Designing an antibody Fv against a Geobacter phage protein

How can an antibody grip a surface that mixes opposite charges, exposed backbone and oily side chains? Charges need partners, polar groups need hydrogen bonds to replace lost water, and nonpolar groups need a close fit. This site, formed from strands and loops of a phage protein from an unclassified Geobacter, poses all these demands.

Target sequence: MDLLSQDNVDQFRAAMRSVTDTFHKSPVTLRRASGEEIDLLAGLKPDDQEDYSVVHGERYVRDAHSEMVERWVVSFNRDYLAAQGLMDPETGEPLINPDDWIVIKGKRFAIIELTDRGLFRGIPILLKLIVQR

Starting design: VH: DVQLQESGPSLVKPSQTLSLTCSVTGDPVSIKSLSWIRKFPGNRLEYMGYVHSDGETSYNPSLKSRISITRDTSKNQYYLDLNSVTTEDTATYYCANLSNGYWGQGTLVTVSA VL: DIVLTQSPATLSVTPGNSVSLSCRASQSIRSYLHWYQQKSHESPRLLIKYASTLMSGIPSRFSGSGSGTDFTLSINSVETEDFGMYFCQQNLGSLVTFGGGTKLEIK

Here is the predicted structure of the unmutated complex.
């Protein structure tokens, strides 16, 4: 099978969409600075490992937790976001601003990182947010 | 379906406080924020501000010294108070949930001596 | 403040013909642009969110396009119930603003 063909890219996107539709079931809400809210389903997991070891070593892990710092990794399939009208069709950029909030279980989280993930042949499939309160 | 209905006086004297109520019926728990918008004679629309169910507010800076938007979740009601009105505050006032595009029918308030 | 300029102010059309309504922003609002219809003595009705996403229950003859500063609402084969006012609205930041409207009327 030629993994470089456009048909294989499209097949991979469809497969990933099917996987994320099955497993991205955590309710979150995108809240705009204007007060608009958009209810979404995401992949959701605690951010308790990688960012700690790279950036803050031993000292920030305890201070972050002791100071009520709560961080989550929030994942979306980019095609899912497009179906919600949250991808700019001309630029391909997500319609998610740094001033937006992610609400998880009634708590507001600031968006501190937004990155593409799940690249296949240089084409991003997933959007990862790191959110913190 | 969600329904929004404005109520309050249709005539207010200059220097008084304009007070309006927005009542939410149908599915009030689906409404997490409520905005007030007014339409002036000549069809110009002005966003006034909002209140969220968690108590957060944001106001148009042009009105910030005179406006208060509050809520009573037990009554499913939202309130607009606009202090020290003048004839320039004559408008049709709407409550709206902009997230879902739900608007009330609007109520005309005339400010006249 | 972000100013939205709609044109034309009035558009006369015979039912069955197609039309396009313009909304132009004073600075880039990316795709944070929404379209409403308001008929006489009715509440505004949200047609399109985020430039091109058609709301549930809105006929497919309505469509939106654009990003940045220039946006278009298109109505393919106008029907008699489509006559009325059309407004654009933006929410890029915390201060929402509206366009001045386009009146769609029967020719």
């Amino acid at each position: 099978m030629d993994l470089l063909s456009q048909d294989n890219v499209d097949q991979f996107r469809a497969a990933m969409r099917s996987v994320t539709d099955t497993f991205h079931k955590s309710p979150v809400t995108l809240r705009r600075a204007s007060g608009e809210e958009i209810d979404l389903l995401a992949g959701l997991k605690p951010d308790d490992q990688e960012d700690y070891s790279v950036v803050h070593g031993e000292r920030y892990v305890r201070d972050a937790h002791s100071e009520m710092v709560e961080r989550w990794v929030v994942s979306f399939n980019r095609d899912y976001l497009a179906a919600q009208g949250l991808m700019d069709p001309e630029t391909g950029e997500p319609l998610i601003n740094p001033d937006d909030w992610i609400v998880i279980k009634g708590k507001r989280f600031a968006i501190i990182e937004l990155t593409d993930r799940g690249l296949f042949r240089g084409i991003p499939i997933l959007l990862k947010l790191i959110v913190q309160r | 379906d969600v329904q929004l209905q404005e109520s309050g006086p249709s005539l207010v004297k200059p220097s008084q406080t304009l007070s309006l109520t927005c009542s939410v019926t149908g599915d009030p728990v689906s409404i997490k924020s409520l905005s007030w918008i007014r339409k002036f004679p000549g069809n110009r629309l002005e966003y006034m501000g909002y209140v969220h169910s968690d108590g957060e507010t944001s106001y148009n800076p042009s009105l910030k010294s005179r406006i208060s938007i509050t809520r009573d979740t037990s009554k499913n009601q939202y309130y607009l108070d606009l202090n020290s009105v003048t004839t320039e505050d004559t408008a049709t006032y709407y409550c709206a949930n902009l997230s879902n595009g739900y608007w009330g029918q609007g109520t005309l308030v005339t400010v006249s001596a | 403040d972000i100013v939205l300029t709609q044109s034309p102010a009035t558009l006369s059309v015979t039912p069955g013909n197609s039309v396009s309504l313009s909304c132009r922003a004073s600075q880039s609002i990316r795709s944070y642009l929404h379209w409403y219809q308001q008929k006489s003595h009715e509440s505004p009705r949200l047609l399109i969110k985020y430039a091109s996403t058609l709301m549930s229950g809105i006929p497919s003859r309505f469509s939106g396009s654009g990003s940045g500063t220039d946006f278009t609402l298109s109505i393919n084969s106008v029907e008699t119930e489509d006559f009325g006012m059309y407004f654009c609205q933006q929410n890029l930041g915390s201060l929402v603003t509206f366009g001045g409207g386009t009146k769609l009327e029967i020719k």

Every structure and binding effect here comes from computation, not measurement. Numbering runs sequentially along each chain. Binder residues are marked heavy or light, and unmarked residues belong to the target. Each candidate is compared with the working design, the best so far, and its mutations are dropped unless it takes that place.

1. Problem: Does heavy Ser99Asn disrupt association with the target? Solution: Yes, predicted association is severely disrupted. In CDR-H3, the serine hydrogen-bonds to the Glu37 backbone. With asparagine the complex cannot be modelled reliably, perhaps because the larger amide fits poorly against this strand.

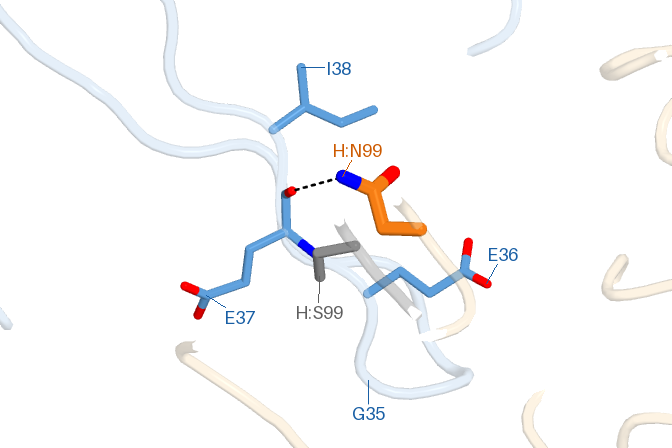
Heavy Ser99Asn near target Glu36 and Glu37, with the old side chain gray, the new one orange and target residues blue. Here and below, any dashes link polar atoms that lie close in one sampled model; the text goes by what most predictions agree on, which may be fewer bonds.

2. Problem: Do light Tyr50Trp and Gly93Leu make the antibody bind better? Solution: No, it is predicted to bind far worse. The CDR-L2 tyrosine hydrogen-bonds to Arg32 and Glu36 and rests against Leu86 and Leu95, while the CDR-L3 glycine only grazes Ala33 and Ser34. No dependable arrangement emerges. Losing the hydroxyl or adding bulk at either position could be responsible.

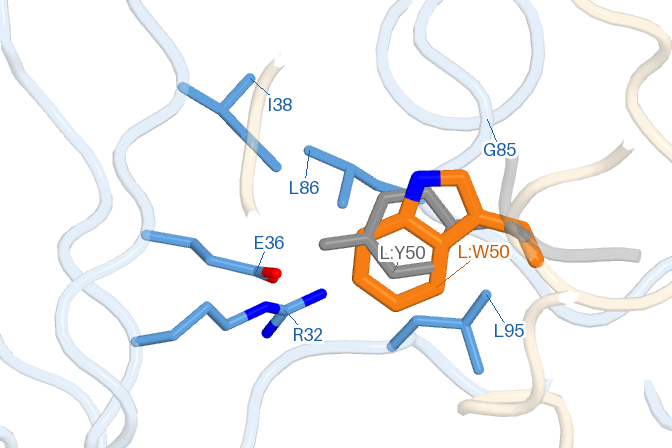
Light Tyr50Trp near target Arg32, Glu36, Leu86 and Leu95.

3. Problem: Is binding better after heavy Ser99Arg and light Asn91His, or not? Solution: Not by this prediction; it is much worse. The serine's bond to the Glu37 backbone and the CDR-L3 asparagine's bond to Glu36 give way to an uncertain complex. Arginine might seem suited to these acids, but either larger replacement may crowd the strand.

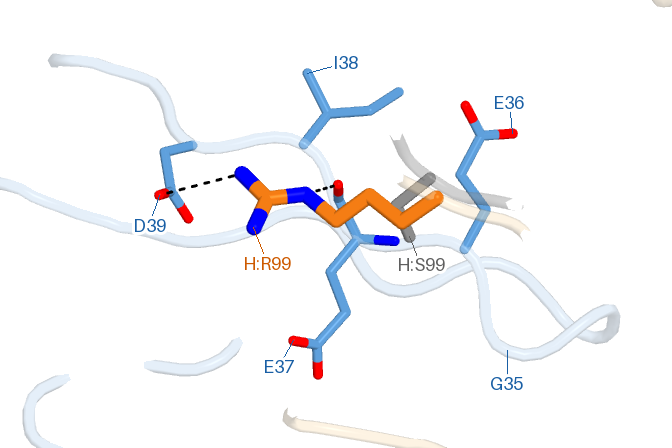
Heavy Ser99Arg near target Glu36, Glu37 and Asp39.

4. Problem: How do heavy Ser33Val and light Ser31Thr look for binding? Solution: Poor; predicted binding deteriorates sharply. The CDR-H1 serine hydrogen-bonds to the Gly35 backbone, and the CDR-L1 serine to Asp88. The new interface is unresolved. Valine cannot make that side-chain bond, and both replacements add branching, so either may be at fault.

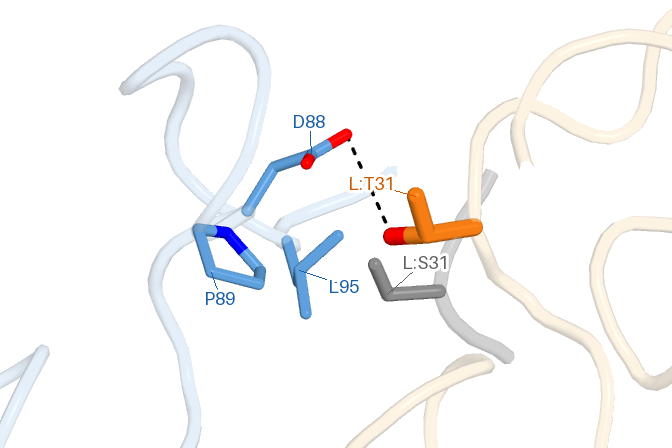
Light Ser31Thr near target Asp88, Pro89 and Leu95.

5. Problem: Do light Arg30Ser and Thr53Asn disrupt association? Solution: No, predicted association is promoted, and this becomes the working design. In CDR-L1, serine gives up arginine's salt bridge to Glu93 and hydrogen bonds to Asn97 and the Pro94 backbone, merely brushing Asp88 and Leu95. In CDR-L2, asparagine hydrogen-bonds to the Gly85 backbone, where threonine only made contact. Light Ser31 also settles against Asp88. These gains may outweigh the losses, though neither mutation is tested alone.

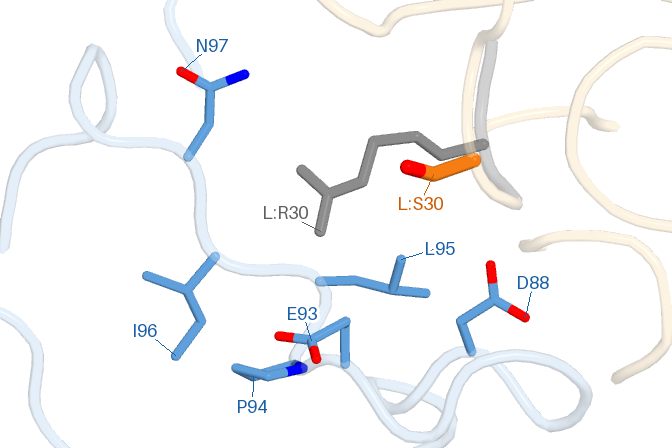
Light Arg30Ser near target Asp88, Glu93, Pro94 and Asn97.

6. Problem: Do light Tyr32Phe and Leu92Ile improve binding? Solution: No, computed binding falls steeply. The CDR-L1 tyrosine lies against Arg32 and Leu95 and hydrogen-bonds to the backbone of Leu95 and Ile96; the CDR-L3 leucine hardly reaches Asn97. The candidate has no trustworthy bound model. The missing hydroxyl is a plausible cause, but isoleucine may contribute.

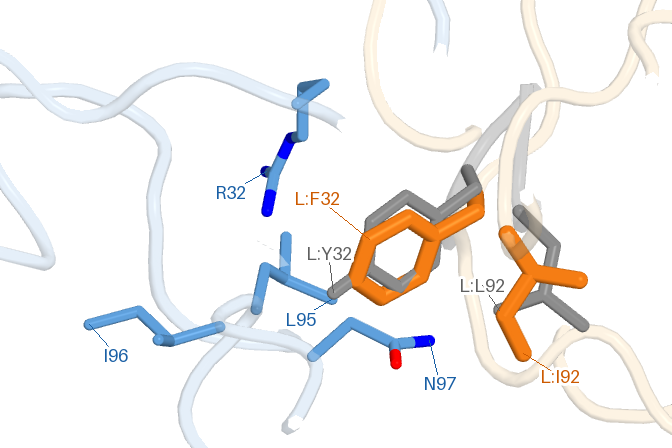
Light Tyr32Phe and Leu92Ile near target Arg32, Leu95, Ile96 and Asn97.

7. Problem: Is binding better after light Tyr32Trp and Lys49Asn? Solution: It is expected to be far worse. Tryptophan replaces the backbone-bonding tyrosine with a bulkier ring, and neutral asparagine cannot keep the framework lysine's salt bridge to Glu36. With the antibody's placement uncertain, either loss could explain the result.

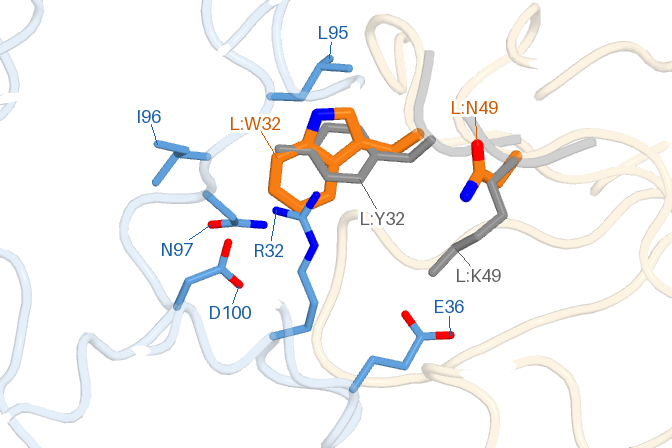
Light Tyr32Trp and Lys49Asn near target Arg32, Glu36 and Leu95.

8. Problem: How do heavy Ser99Asn and light Gly93Tyr look? Solution: Poor, with a large predicted decline. Asparagine here keeps serine's contact with Glu36 and bond to the Glu37 backbone, while tyrosine only skims Ala33, Ser34, Asn97 and Asp99. These contacts do not explain the drop, although the same asparagine also fares badly alone.

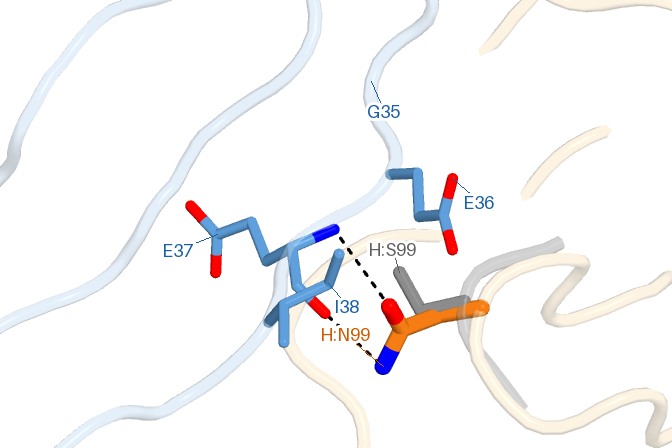
Heavy Ser99Asn near target Gly35, Glu36 and Glu37.

9. Problem: Do heavy Asp54Gly and light Ser94Asn disrupt association? Solution: Yes, modelled association is badly disrupted. The CDR-H2 aspartate forms a salt bridge with Arg31, and the CDR-L3 serine sits against Ala33. No convincing complex results. Glycine removes the charge and may loosen the loop, while asparagine may crowd Ala33.

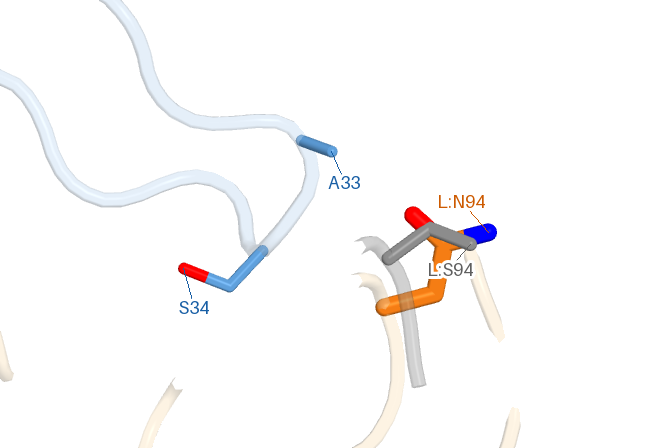
Light Ser94Asn near target Ala33 and Ser34.

10. Problem: Does heavy His52Phe make the antibody bind better? Solution: Yes, predicted binding goes up, and the mutation joins the working design. In CDR-H2, histidine touches and hydrogen-bonds to Arg31 and Glu37. Phenylalanine loses those bonds but lies across both residues and Gly35, suggesting that broad ring contact matters more here. Elsewhere, heavy Glu56 loses its bridge to Arg31, light Ser30 bonds to Asp88, and light Tyr50 closes against Glu36.

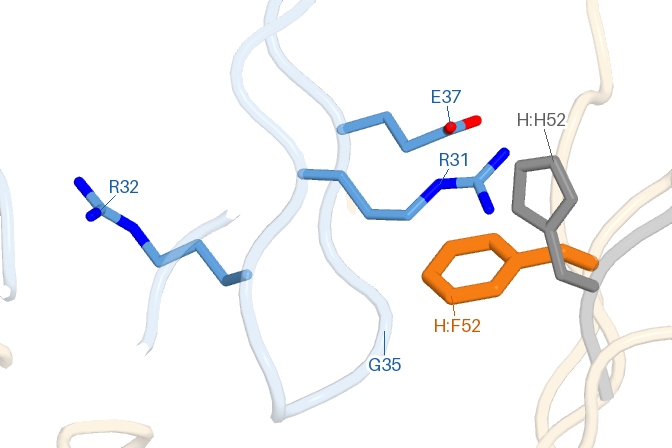
Heavy His52Phe near target Arg31, Gly35 and Glu37.

11. Problem: Is binding better after light Tyr32His and Ser52Ala, or not? Solution: Not better; the prediction is much worse. Histidine keeps touching Leu95 and bonds to Asn97, but loses tyrosine's Arg32 contact and backbone bonds. In CDR-L2, alanine gives up a faint contact with Pro89. The shorter ring seems the likelier cause, though it is not isolated.

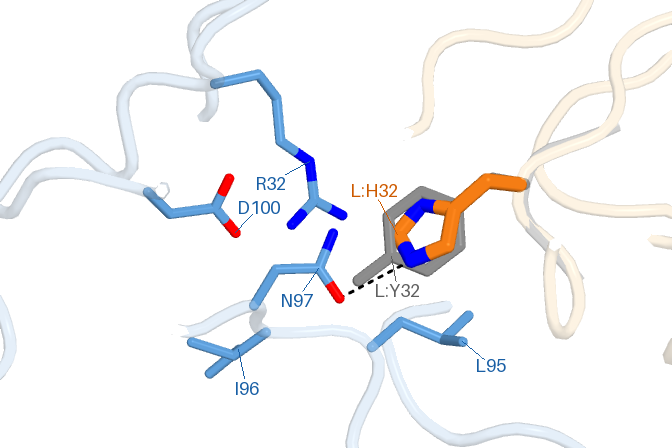
Light Tyr32His near target Arg32, Leu95, Ile96 and Asn97.

12. Problem: How do heavy Phe52Asp and light Tyr32His look for binding? Solution: Poor; computed binding deteriorates greatly. The rings covering Arg31, Gly35 and Glu37 on one side and Arg32 and Leu95 on the other are both replaced, and no reliable complex remains. Aspartate could pair with Arg31, but offers little surface and may repel Glu37.

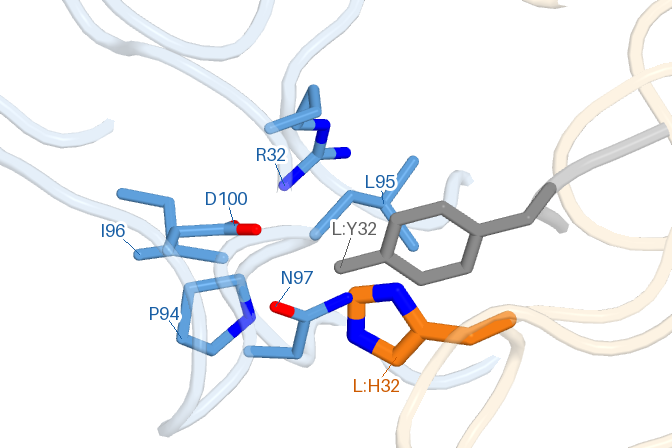
Light Tyr32His near target Arg32, Pro94 and Leu95.

13. Problem: Does light Val96Tyr disrupt association? Solution: Yes, predicted association weakens. The CDR-L3 valine scarcely meets Ser34, whereas tyrosine presses against it and hydrogen-bonds to the Glu36 backbone. However, light Gly66 loses its backbone bond to Glu90 and light Ser94 leaves Ala33. The large ring may buy local contacts by shifting the wider interface.

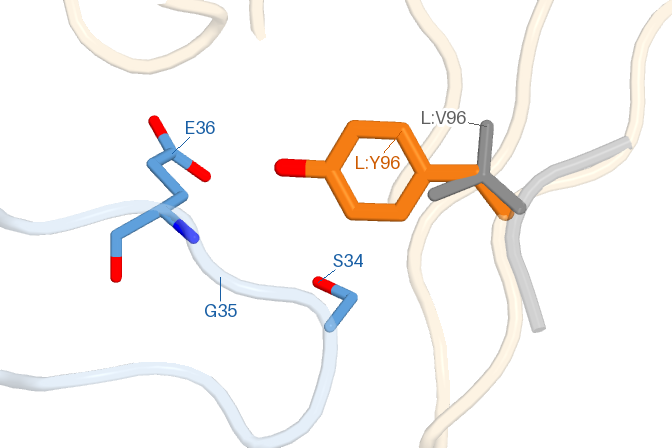
Light Val96Tyr near target Ser34, Gly35 and Glu36.

14. Problem: Do heavy Asp54Glu and light Ser31Ala improve binding? Solution: Yes, expected binding rises, and both enter the working design. Glutamate preserves the Arg31 salt bridge with a longer reach. Alanine stays against Asp88 and Leu95, although hydrogen bonds to Asp88 from light positions 30 and 31 disappear. Light Asn53 gains contact with Gly85. A better fit is plausible, but neither mutation can take sole credit.

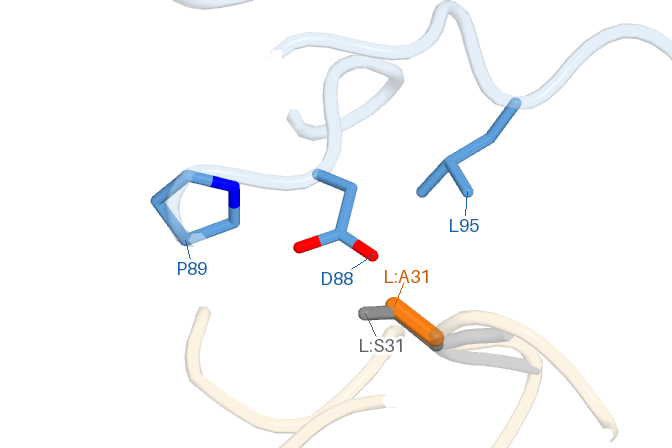
Light Ser31Ala near target Asp88, Pro89 and Leu95.

15. Problem: Is binding better after heavy Phe52His and light Ser30Arg? Solution: No, it is predicted to be worse. Histidine regains its hydrogen bonds to Arg31 and Glu37 but covers less of the strand. Arginine bonds to the Pro94 backbone without recovering its salt bridge. Heavy Tyr50 loses hold of Ala33, and light Tyr50 sits less snugly against Glu36. The restored bonds apparently cannot offset the lost fit.

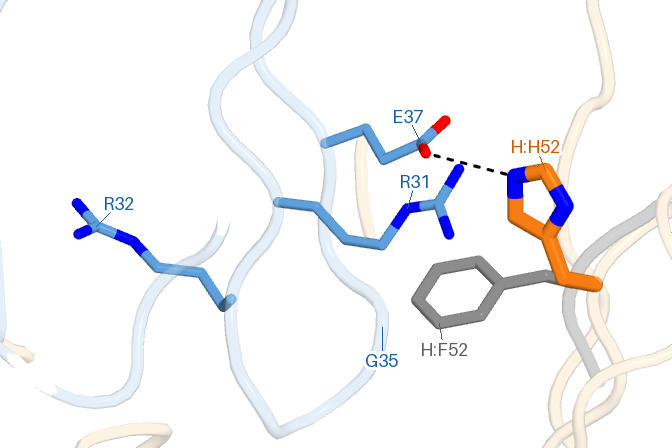
Heavy Phe52His near target Arg31, Gly35 and Glu37.

16. Problem: How do heavy Tyr50Phe and light Asn91Tyr look? Solution: Poor, with much weaker predicted binding. In CDR-H2, phenylalanine still covers Ala33, Ser34 and Gly35 but loses the bond to the Ala33 backbone. The new light-chain tyrosine touches Ser34 and Glu36 without asparagine's hydrogen bonds to them, and contacts elsewhere with Glu36 and Gly85 slip. Contact alone probably cannot replace these polar links.

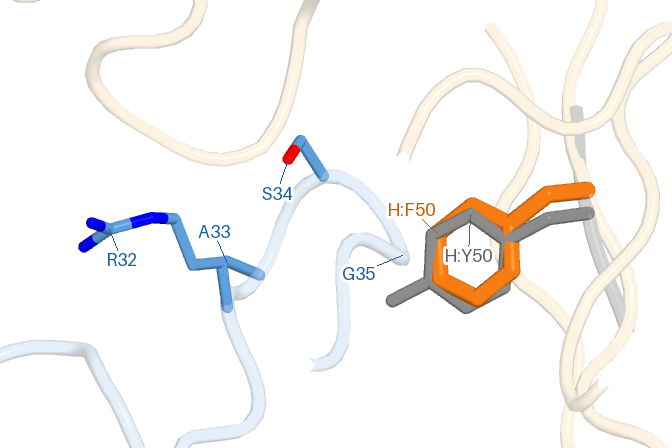
Heavy Tyr50Phe near target Ala33, Ser34 and Gly35.

The best design is candidate 14, carrying heavy His52Phe and Asp54Glu with light Arg30Ser, Ser31Ala and Thr53Asn. It is predicted to bind far better than the start, through a confidently modelled interface.

Final design: VH: DVQLQESGPSLVKPSQTLSLTCSVTGDPVSIKSLSWIRKFPGNRLEYMGYVFSEGETSYNPSLKSRISITRDTSKNQYYLDLNSVTTEDTATYYCANLSNGYWGQGTLVTVSA VL: DIVLTQSPATLSVTPGNSVSLSCRASQSISAYLHWYQQKSHESPRLLIKYASNLMSGIPSRFSGSGSGTDFTLSINSVETEDFGMYFCQQNLGSLVTFGGGTKLEIK

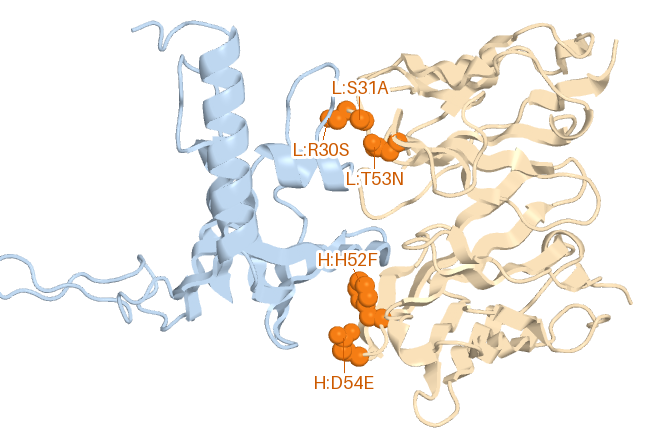
The final complex, with the target pale blue, the binder pale orange and side chains that differ from the start as orange spheres.

What does this target want from a binder? Along the stretch from Arg31 to Glu37, the predictions favor a nonpolar ring at heavy 52 and compact hydrogen-bonding residues at heavy Ser33, heavy Ser99 and light Asn91. They favor keeping tyrosines at heavy 50, light 32 and light 50, where ring contact and hydrogen bonding work together. The best model pairs heavy Glu54 with Arg31, heavy Glu56 with Arg108, heavy Lys32 with Asp39 and light Lys49 with Glu36. Beside the loop bearing Gly85, Asp88 and Leu95, it has small residues at light 30 and 31 and an amide at light 53.

Many of these preferences rest on paired mutations and remain tentative. The predictions argue against enlarging heavy Ser99, putting a bulky ring at light 96, replacing the interface tyrosines, or adding a hydrogen bond at the expense of the surrounding fit.